The target is a YlbF family regulator from unclassified Spirochaetota.

Target sequence: MEKYEFIVEKARELARMIENNEITVRYRESVEKMKHDAVAQRLLAELVRIGGELNNISGTDAEMTTGKAELEMLKNEFDNNIIVKDHILAQKEYLDMIKMVQERIKNPEM

Starting nanobody, numbered sequentially along the chain: EVQLVESGGGVVQPGGSLRLSCVASRIPYPSILMAWYRQTPGNQRDWLATISISGSTTYADSVKGRFTVSRDNAKNTVYLQMNSLRPEDTALYYCRDSGTDYWGQGTLVTVSS

Co-folded model of the target and the binder:
Amino acid sequence: MEKYEFIVEKARELARMIENNEITVRYRESVEKMKHDAVAQRLLAELVRIGGELNNISGTDAEMTTGKAELEMLKNEFDNNIIVKDHILAQKEYLDMIKMVQERIKNPEM
Amino acid sequence: EVQLVESGGGVVQPGGSLRLSCVASRIPYPSILMAWYRQTPGNQRDWLATISISGSTTYADSVKGRFTVSRDNAKNTVYLQMNSLRPEDTALYYCRDSGTDYWGQGTLVTVSS
Repeated sequence: MEKYEFIVEKARELARMIENNEITVRYRESVEKMKHDAVAQRLLAELVRIGGELNNISGTDAEMTTGKAELEMLKNEFDNNIIVKDHILAQKEYLDMIKMVQERIKNPEM
Repeated sequence: EVQLVESGGGVVQPGGSLRLSCVASRIPYPSILMAWYRQTPGNQRDWLATISISGSTTYADSVKGRFTVSRDNAKNTVYLQMNSLRPEDTALYYCRDSGTDYWGQGTLVTVSS
């Protein structure tokens, strides 16, 4: 790959810069906080449980409506948790950065 | 963007077992919520199982006791162990990152004698 070695080396440099960027570091740290925060863990477990119950429902229309209302309340509590909010923002910023890098590679004059 | 790649599908006889894998690429860290689905021609995707980053799991009644979801966060991989397979388990199997709403391309499982 001698013909392309300079280009490949620049790609490696870019990958390293992305890995060490504050956006990537914040995203990594947010995942660790999500894994270790007791409230976030409880909310995730409840979302999994209630989501599964709704997916398996064979009950009445009233049970379906009650389950959906419970899920929406829990989802609101989850989305308003400070650890969860930080994670959602950090992930979005990471994905936005990656998208911008990909677009600049496709269209260098942007 | 997140890319999910399923693998491990194939042809197996009734009563057999398969282990599916779903690797998330282009994100460096584990997804907080992952799920498995399957689809037969002409039908909507059926939910099978969900697993959180903390290991909480839930299963569709149709597969409970036969299918097990697990994950290896270091490899950014989620697994679906399928035991006691039946012809009606024949389908295209998808993983989904529920947090980002990305889907994989699917892996085909065929259960026939």

Every structure and outcome here reflects how a prediction model sees the interface, and none is a laboratory measurement.

The first step, G99E in the binder's CDR3, is expected to reduce affinity sharply. G99 has no stable contact with the target, and with glutamate in its place the nanobody cannot be positioned reliably. The added charge or the loss of glycine's flexibility may be responsible. The starting design remains the incumbent.

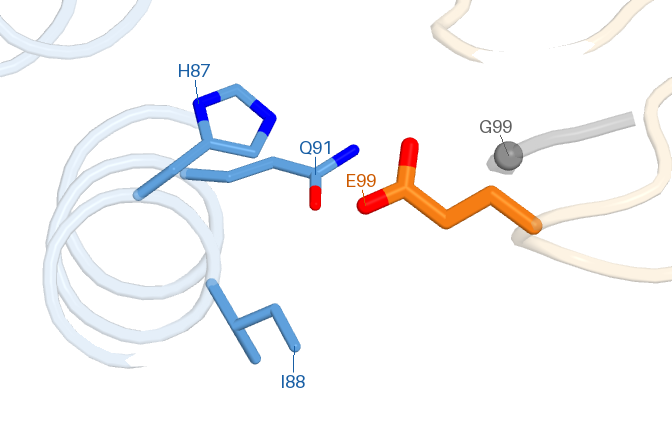
Binder mutation G99E near target H87, I88 and Q91, with the old side chain in gray, the new one in orange and target residues in blue. In every panel, a dashed line is a polar contact in that particular model; the text follows the consensus of the predictions, so the two can differ.

With Y29I in CDR1, computed binding goes down. Isoleucine lies against target Y27, R28 and V31, as tyrosine does, but cannot supply the hydrogen bond to R28. Neighboring binder P28 also loses its contacts with target Y27 and Y94. These losses appear to outweigh new CDR2 contacts with target L44 and V48, and the mutation is dropped.

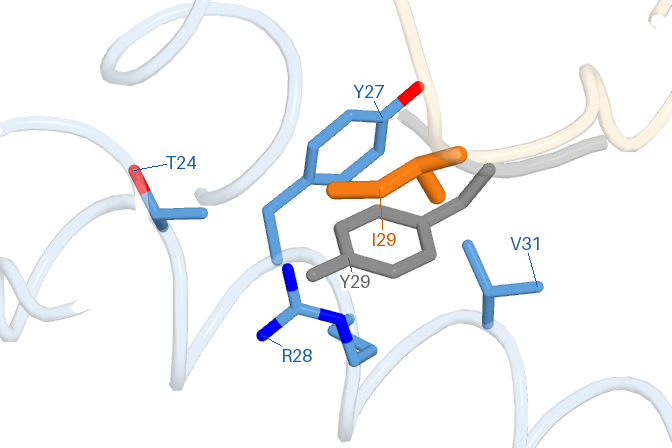
Binder mutation Y29I beside target T24, Y27, R28 and V31.

The next step combines Y29I and L33Y in CDR1, S52L in CDR2 and G99E in CDR3, and predicted binding is stronger. The nanobody shifts on the target. Binder I29 reaches target Y94, Y33 rests against target L44 and V48, and L52 replaces serine's glancing contacts with packing against target L44 and A45. Binder E99 hydrogen-bonds to target Y27 and Q91, while framework Q44 and R45 gain hydrogen bonds to target N55. No single mutation can take the credit, but two that are unfavorable alone are accommodated in this company. The variant becomes the incumbent.

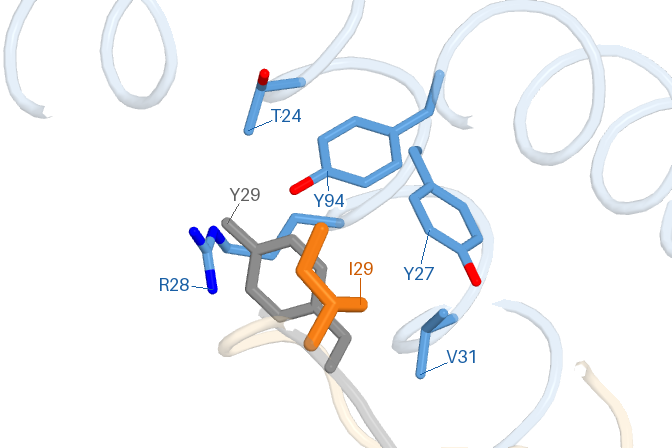
Binder mutation Y29I, from the combined step, with target Y27, R28, V31 and Y94.

E99S in CDR3 is computed to be favorable. Serine gives up glutamate's hydrogen bonds to target Y27 and Q91 and only grazes Q91 and L95, while binder I29 loses contact with target V31. The contacts alone do not explain the gain. One possibility is that those hydrogen bonds do not repay the cost of partly removing a carboxylate from water. S99 is carried forward.

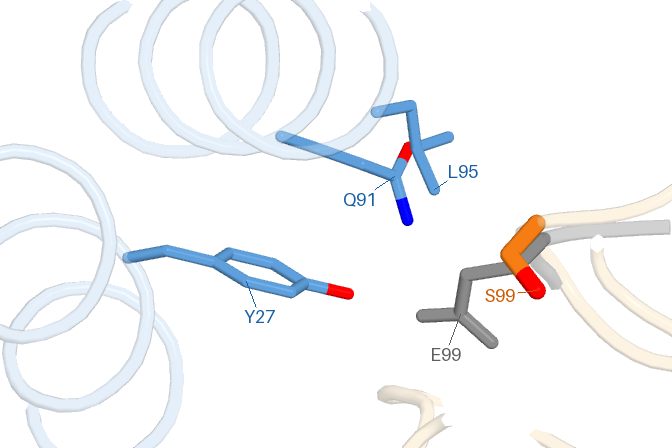
Binder mutation E99S near target Y27, Q91 and L95.

P30F in CDR1 makes predicted binding much weaker. Phenylalanine sits against target V31, which proline only brushes, and binder R26 gains a hydrogen bond to target Q102. However, binder I29 comes away from target Y27 and R28, and binder E1 loses its backbone hydrogen bond to Q102. Proline may hold the loop in a shape that seats its neighbor, and it stays.

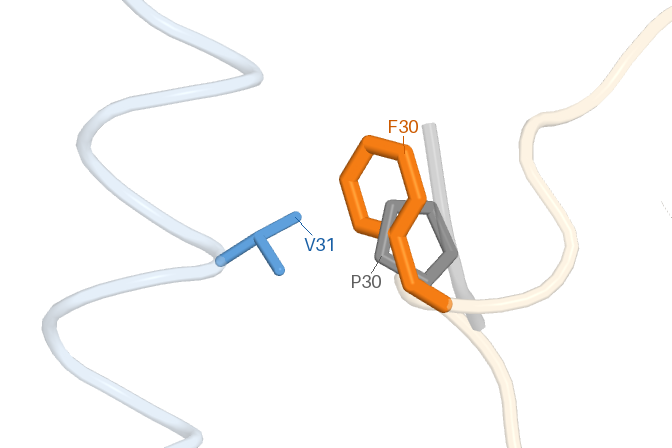
Binder mutation P30F next to target V31.

Together, I29F, L52S, I53Q and S99L are expected to reduce affinity greatly. The mutations span all three CDRs and leave no dependable binding geometry. In the incumbent, L52 meets target L44 and A45, and I53 meets target V31 and K35, so polar replacements plausibly cost nonpolar packing. The larger side chains at binder positions 29 and 99 could also contribute. None is kept.

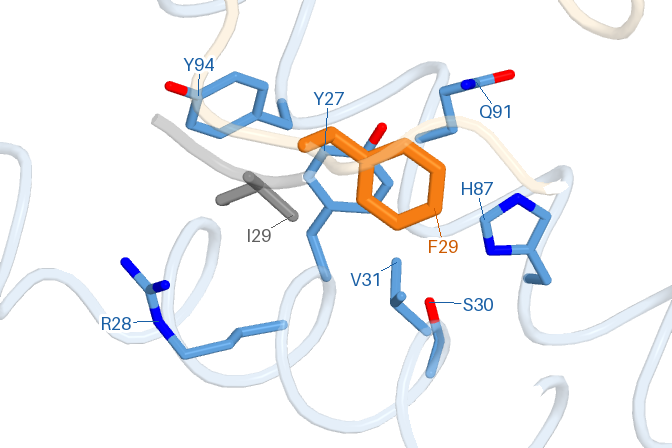
Binder mutation I29F, overlaid on the incumbent's pose, among target Y27, R28, V31 and Y94.

Computed binding goes down with I29L in CDR1. Leucine preserves the contacts with target Y27 and Y94 but not the one with R28. Since the two side chains are equal in size and similarly hydrophobic, the result points to shape: isoleucine, which branches closer to the backbone, seems to fit this surface better. The incumbent keeps I29.

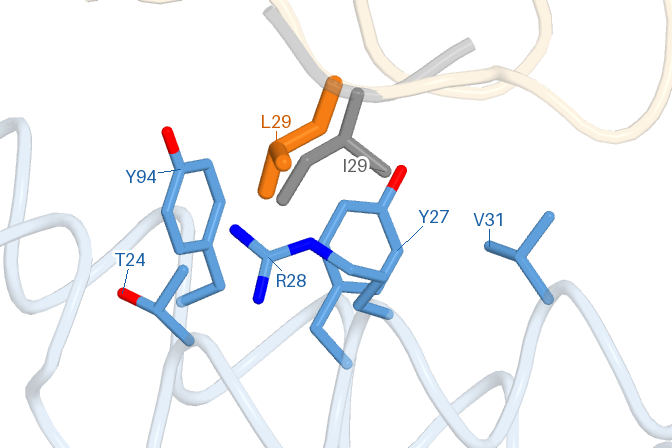
Binder mutation I29L beside target Y27, R28, V31 and Y94.

T58Y in CDR2 leaves predicted binding essentially unchanged. Threonine contacts target R49, whereas tyrosine lies over A45 and V48, and binder Y33 loses its own contact with V48. The ring appears to exchange one patch of packing for another without net benefit, and the mutation is not adopted.

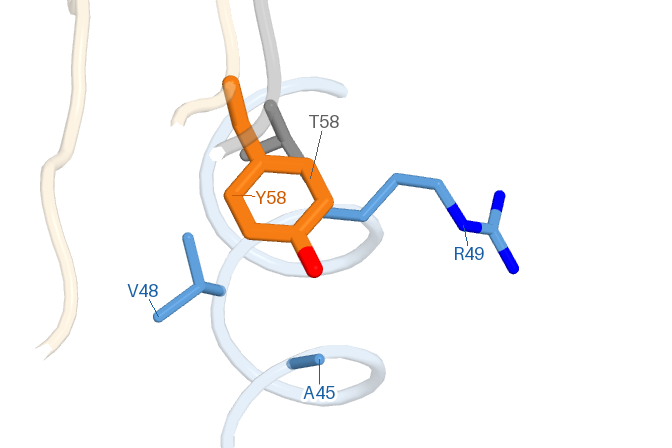
Binder mutation T58Y with target A45, V48 and R49.

A step combining I32V and Y33R in CDR1, L52F in CDR2 and S98V in CDR3 is computed to be strongly unfavorable. The variant has no well-defined placement. In the incumbent, I32, Y33 and L52 all converge on target L44, so this nonpolar patch faces a shorter side chain, a positive charge and a bulkier ring at once. Any of these could disrupt it, and the set is discarded.

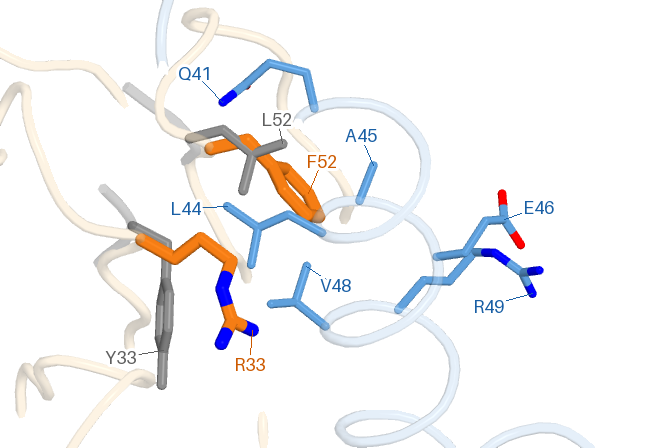
Binder mutations L52F and Y33R, overlaid on the incumbent's pose, near target Q41, L44, A45 and V48.

With I29Y and Y33L in CDR1 and S98A and S99G in CDR3, computed binding falls steeply. Three of these restore starting residues. Binder Y29 recovers its hydrogen bond to target R28 but lacks isoleucine's contact with Y94, while L33 still covers target L44 and V48. Binder A98 and G99 make little or no contact, and I53 loses target V31. Other contacts are gained, so the size of the drop has no clear explanation. The incumbent stands.

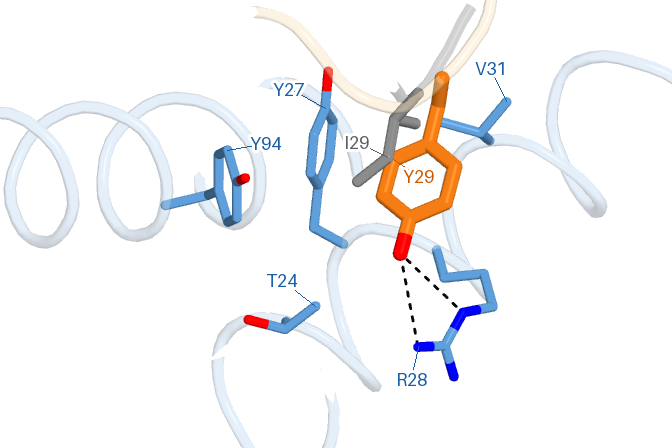
Binder mutation I29Y, from the combined step, with target Y27, R28, V31 and Y94.

On its own, L52S in CDR2 is expected to reduce affinity severely. Serine is too small and polar to reproduce leucine's packing against target L44 and A45, and the modelled complex becomes uncertain. Although the starting design has serine here, the incumbent's arrangement seems to depend on leucine, which is retained.

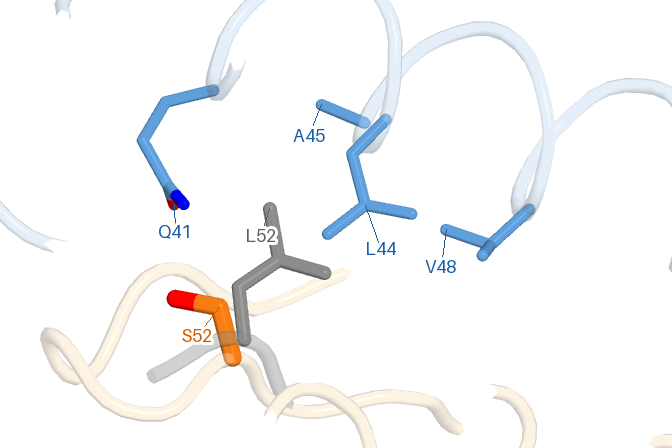
Binder mutation L52S, overlaid on the incumbent's pose, with target Q41, L44, A45 and V48.

Predicted binding is far weaker after Y33K in CDR1. Tyrosine rests against target L44 and V48, whereas the lysine variant settles into no reliable orientation. Those aliphatic residues offer nothing to compensate a charge, which probably makes lysine a poor substitute for the ring. Y33 remains.

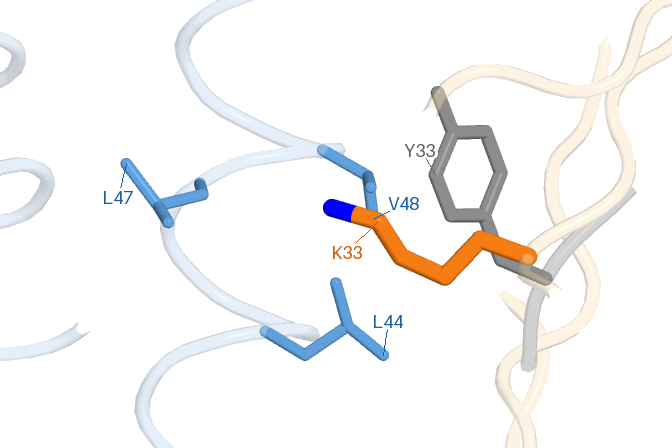
Binder mutation Y33K, overlaid on the incumbent's pose, near target L44, L47 and V48.

The next step introduces R26K, P28K and I32N in CDR1 with S99G in CDR3, and it is computed to be highly unfavorable. No trustworthy complex emerges. The incumbent's R26, P28 and S99 only skim the target, but I32 is seated against target M34, L44 and H87. A polar amide at that largely nonpolar site is a likely cause, although this step does not isolate it. All four mutations are dropped.

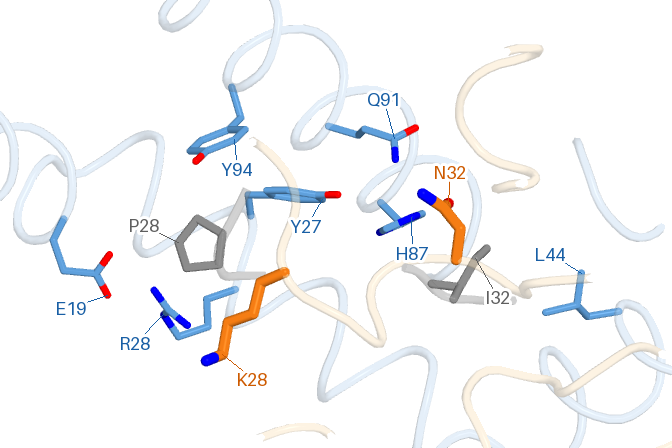
Binder mutations I32N and P28K, overlaid on the incumbent's pose, with target E19, R28, L44, H87 and Y94.

L52W in CDR2 sends computed binding sharply down. Leucine's fit against target L44 and A45 gives way to a complex that cannot be modelled with confidence. Tryptophan is presumably too bulky for the space. Taken with the serine result, this suggests that the position needs both nonpolar character and moderate size, and L52 stays.

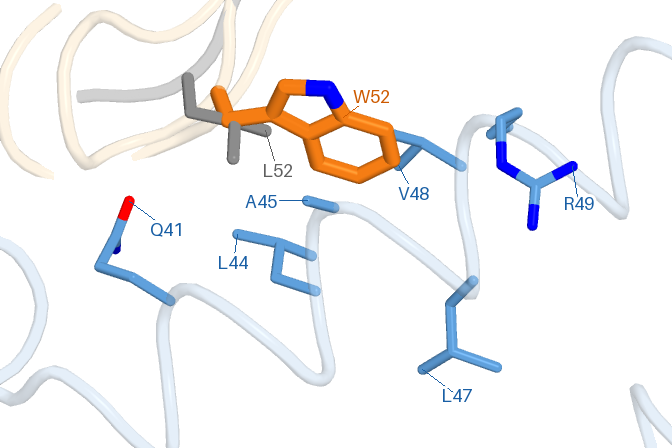
Binder mutation L52W, overlaid on the incumbent's pose, among target Q41, L44, A45 and V48.

For T50N in CDR2, predicted binding is much weaker. Both side chains contact target V48, but the nanobody shifts when asparagine is present. The retained contact says little about the loss. Threonine's methyl group may suit the valine better than an amide does and so help set the binder's orientation. The incumbent keeps T50.

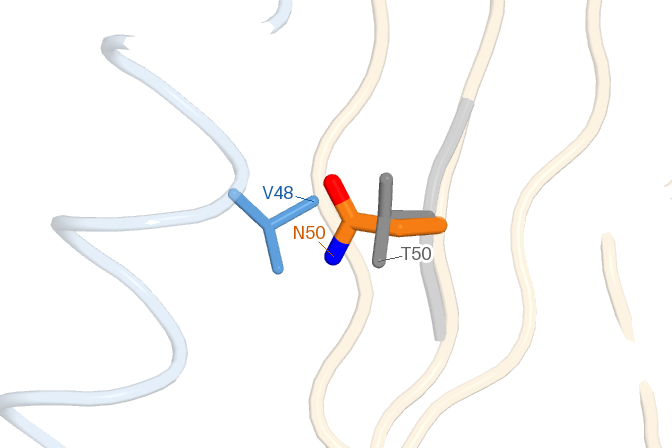
Binder mutation T50N next to target V48.

T58I in CDR2 is expected to enhance affinity. Isoleucine keeps threonine's contact with target R49 and extends across A45 and V48. Elsewhere, binder I29 regains target V31, and binder Y33 loses V48. Tyrosine at position 58 also reaches A45 and V48 but gives up R49, so the advantage may come from a compact, branched side chain that covers the whole patch. This variant becomes the incumbent.

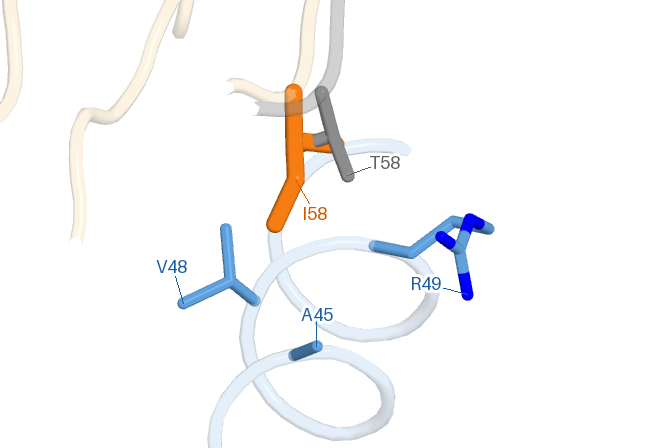
Binder mutation T58I with target A45, V48 and R49.

Made alone, I29Y in CDR1 is computed to be unfavorable. Tyrosine hydrogen-bonds to target R28 and reaches T24, but it gives up V31 and Y94, and binder I27 also loses target Y94. The preference is the reverse of that in the starting design, where isoleucine does not reach Y94. The better residue here thus appears to depend on how the rest of the binder presents the loop. I29 is retained.

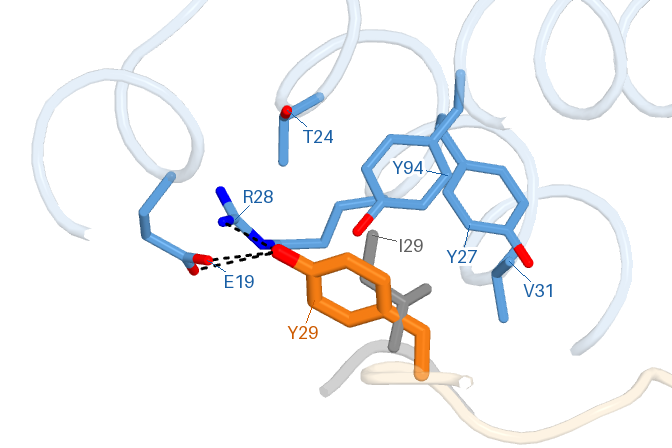
Binder mutation I29Y beside target T24, Y27, R28, V31 and Y94.

With L52T in CDR2, computed binding drops by a wide margin. Threonine forms a hydrogen bond to target Q41 and still meets L44, but no longer covers A45. Neither that bond nor the return of binder Y33 to target V48 seems to make up for leucine's larger nonpolar surface, and the incumbent is unchanged.

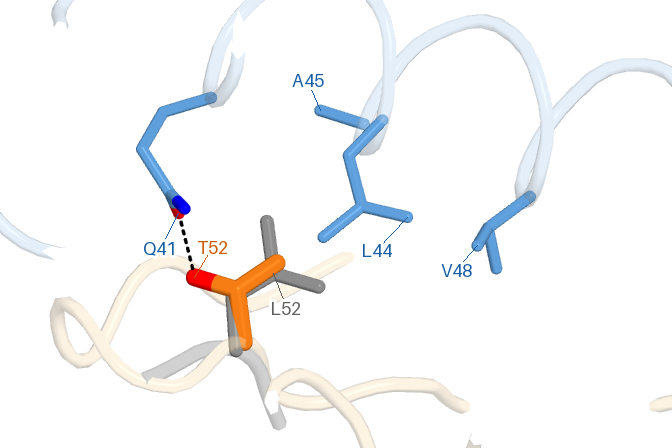
Binder mutation L52T near target Q41, L44, A45 and V48.

Combining T50I, S54T and I58F in CDR2 with S99D in CDR3 is expected to reduce affinity greatly. Binder I50 still meets target V48, but T54 lacks serine's hydrogen bond to target Q41, and F58 contacts only target A45. Binder D99 hydrogen-bonds to target Y27 and Q91, as glutamate does, while the framework loses its hydrogen bonds to target N55 and N56. The loss cannot be assigned to one mutation, and none is carried forward.

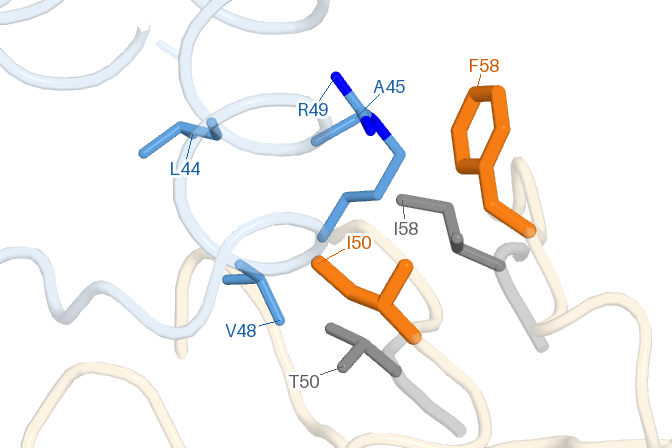
Binder mutations I58F and T50I with target L44, A45, V48 and R49.

The best design overall carries Y29I, L33Y, S52L, T58I and G99S. Its predicted binding is far stronger than that of the starting nanobody, and its interface is modelled with confidence.

Final sequence: EVQLVESGGGVVQPGGSLRLSCVASRIPIPSIYMAWYRQTPGNQRDWLATILISGSTIYADSVKGRFTVSRDNAKNTVYLQMNSLRPEDTALYYCRDSSTDYWGQGTLVTVSS

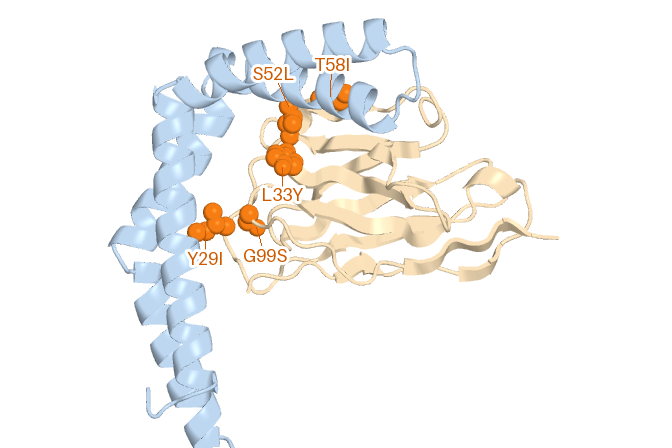
The whole final complex, with the target in pale blue, the binder in pale orange and the side chains that differ from the start as orange spheres.

The predictions favor a binder that lays medium-sized aliphatic side chains against this target's helices. In CDR1, I29 covers target Y27, R28, V31 and Y94, and I32 meets target M34, L44 and H87. In CDR2, L52 fits against target L44 and A45, I53 against target V31 and K35, and I58 across target A45, V48 and R49. Single mutations support the choices at binder positions 29, 52 and 58, with isoleucine preferred at 29 only in the later designs, whereas positions 32 and 53 are varied only in combinations. Threonine is favored over asparagine at position 50, and tyrosine over lysine at 33, even though Y33 is not among the final design's steady contacts.

Hydrogen bonds border this nonpolar center, linking binder S54 to target Q41, binder E1 to target Q102, and framework Q44, R45 and W47 to target N55 and N56. An added hydrogen bond does not by itself signal stronger predicted binding, as Y29, T52 and E99 show. The predictions favor keeping proline at binder position 30 and a small, neutral serine at 99. They disfavor a positive charge facing target L44 and V48, an acidic residue at binder position 99 and, most consistently, replacing binder L52 with either a small polar side chain or a bulky aromatic one.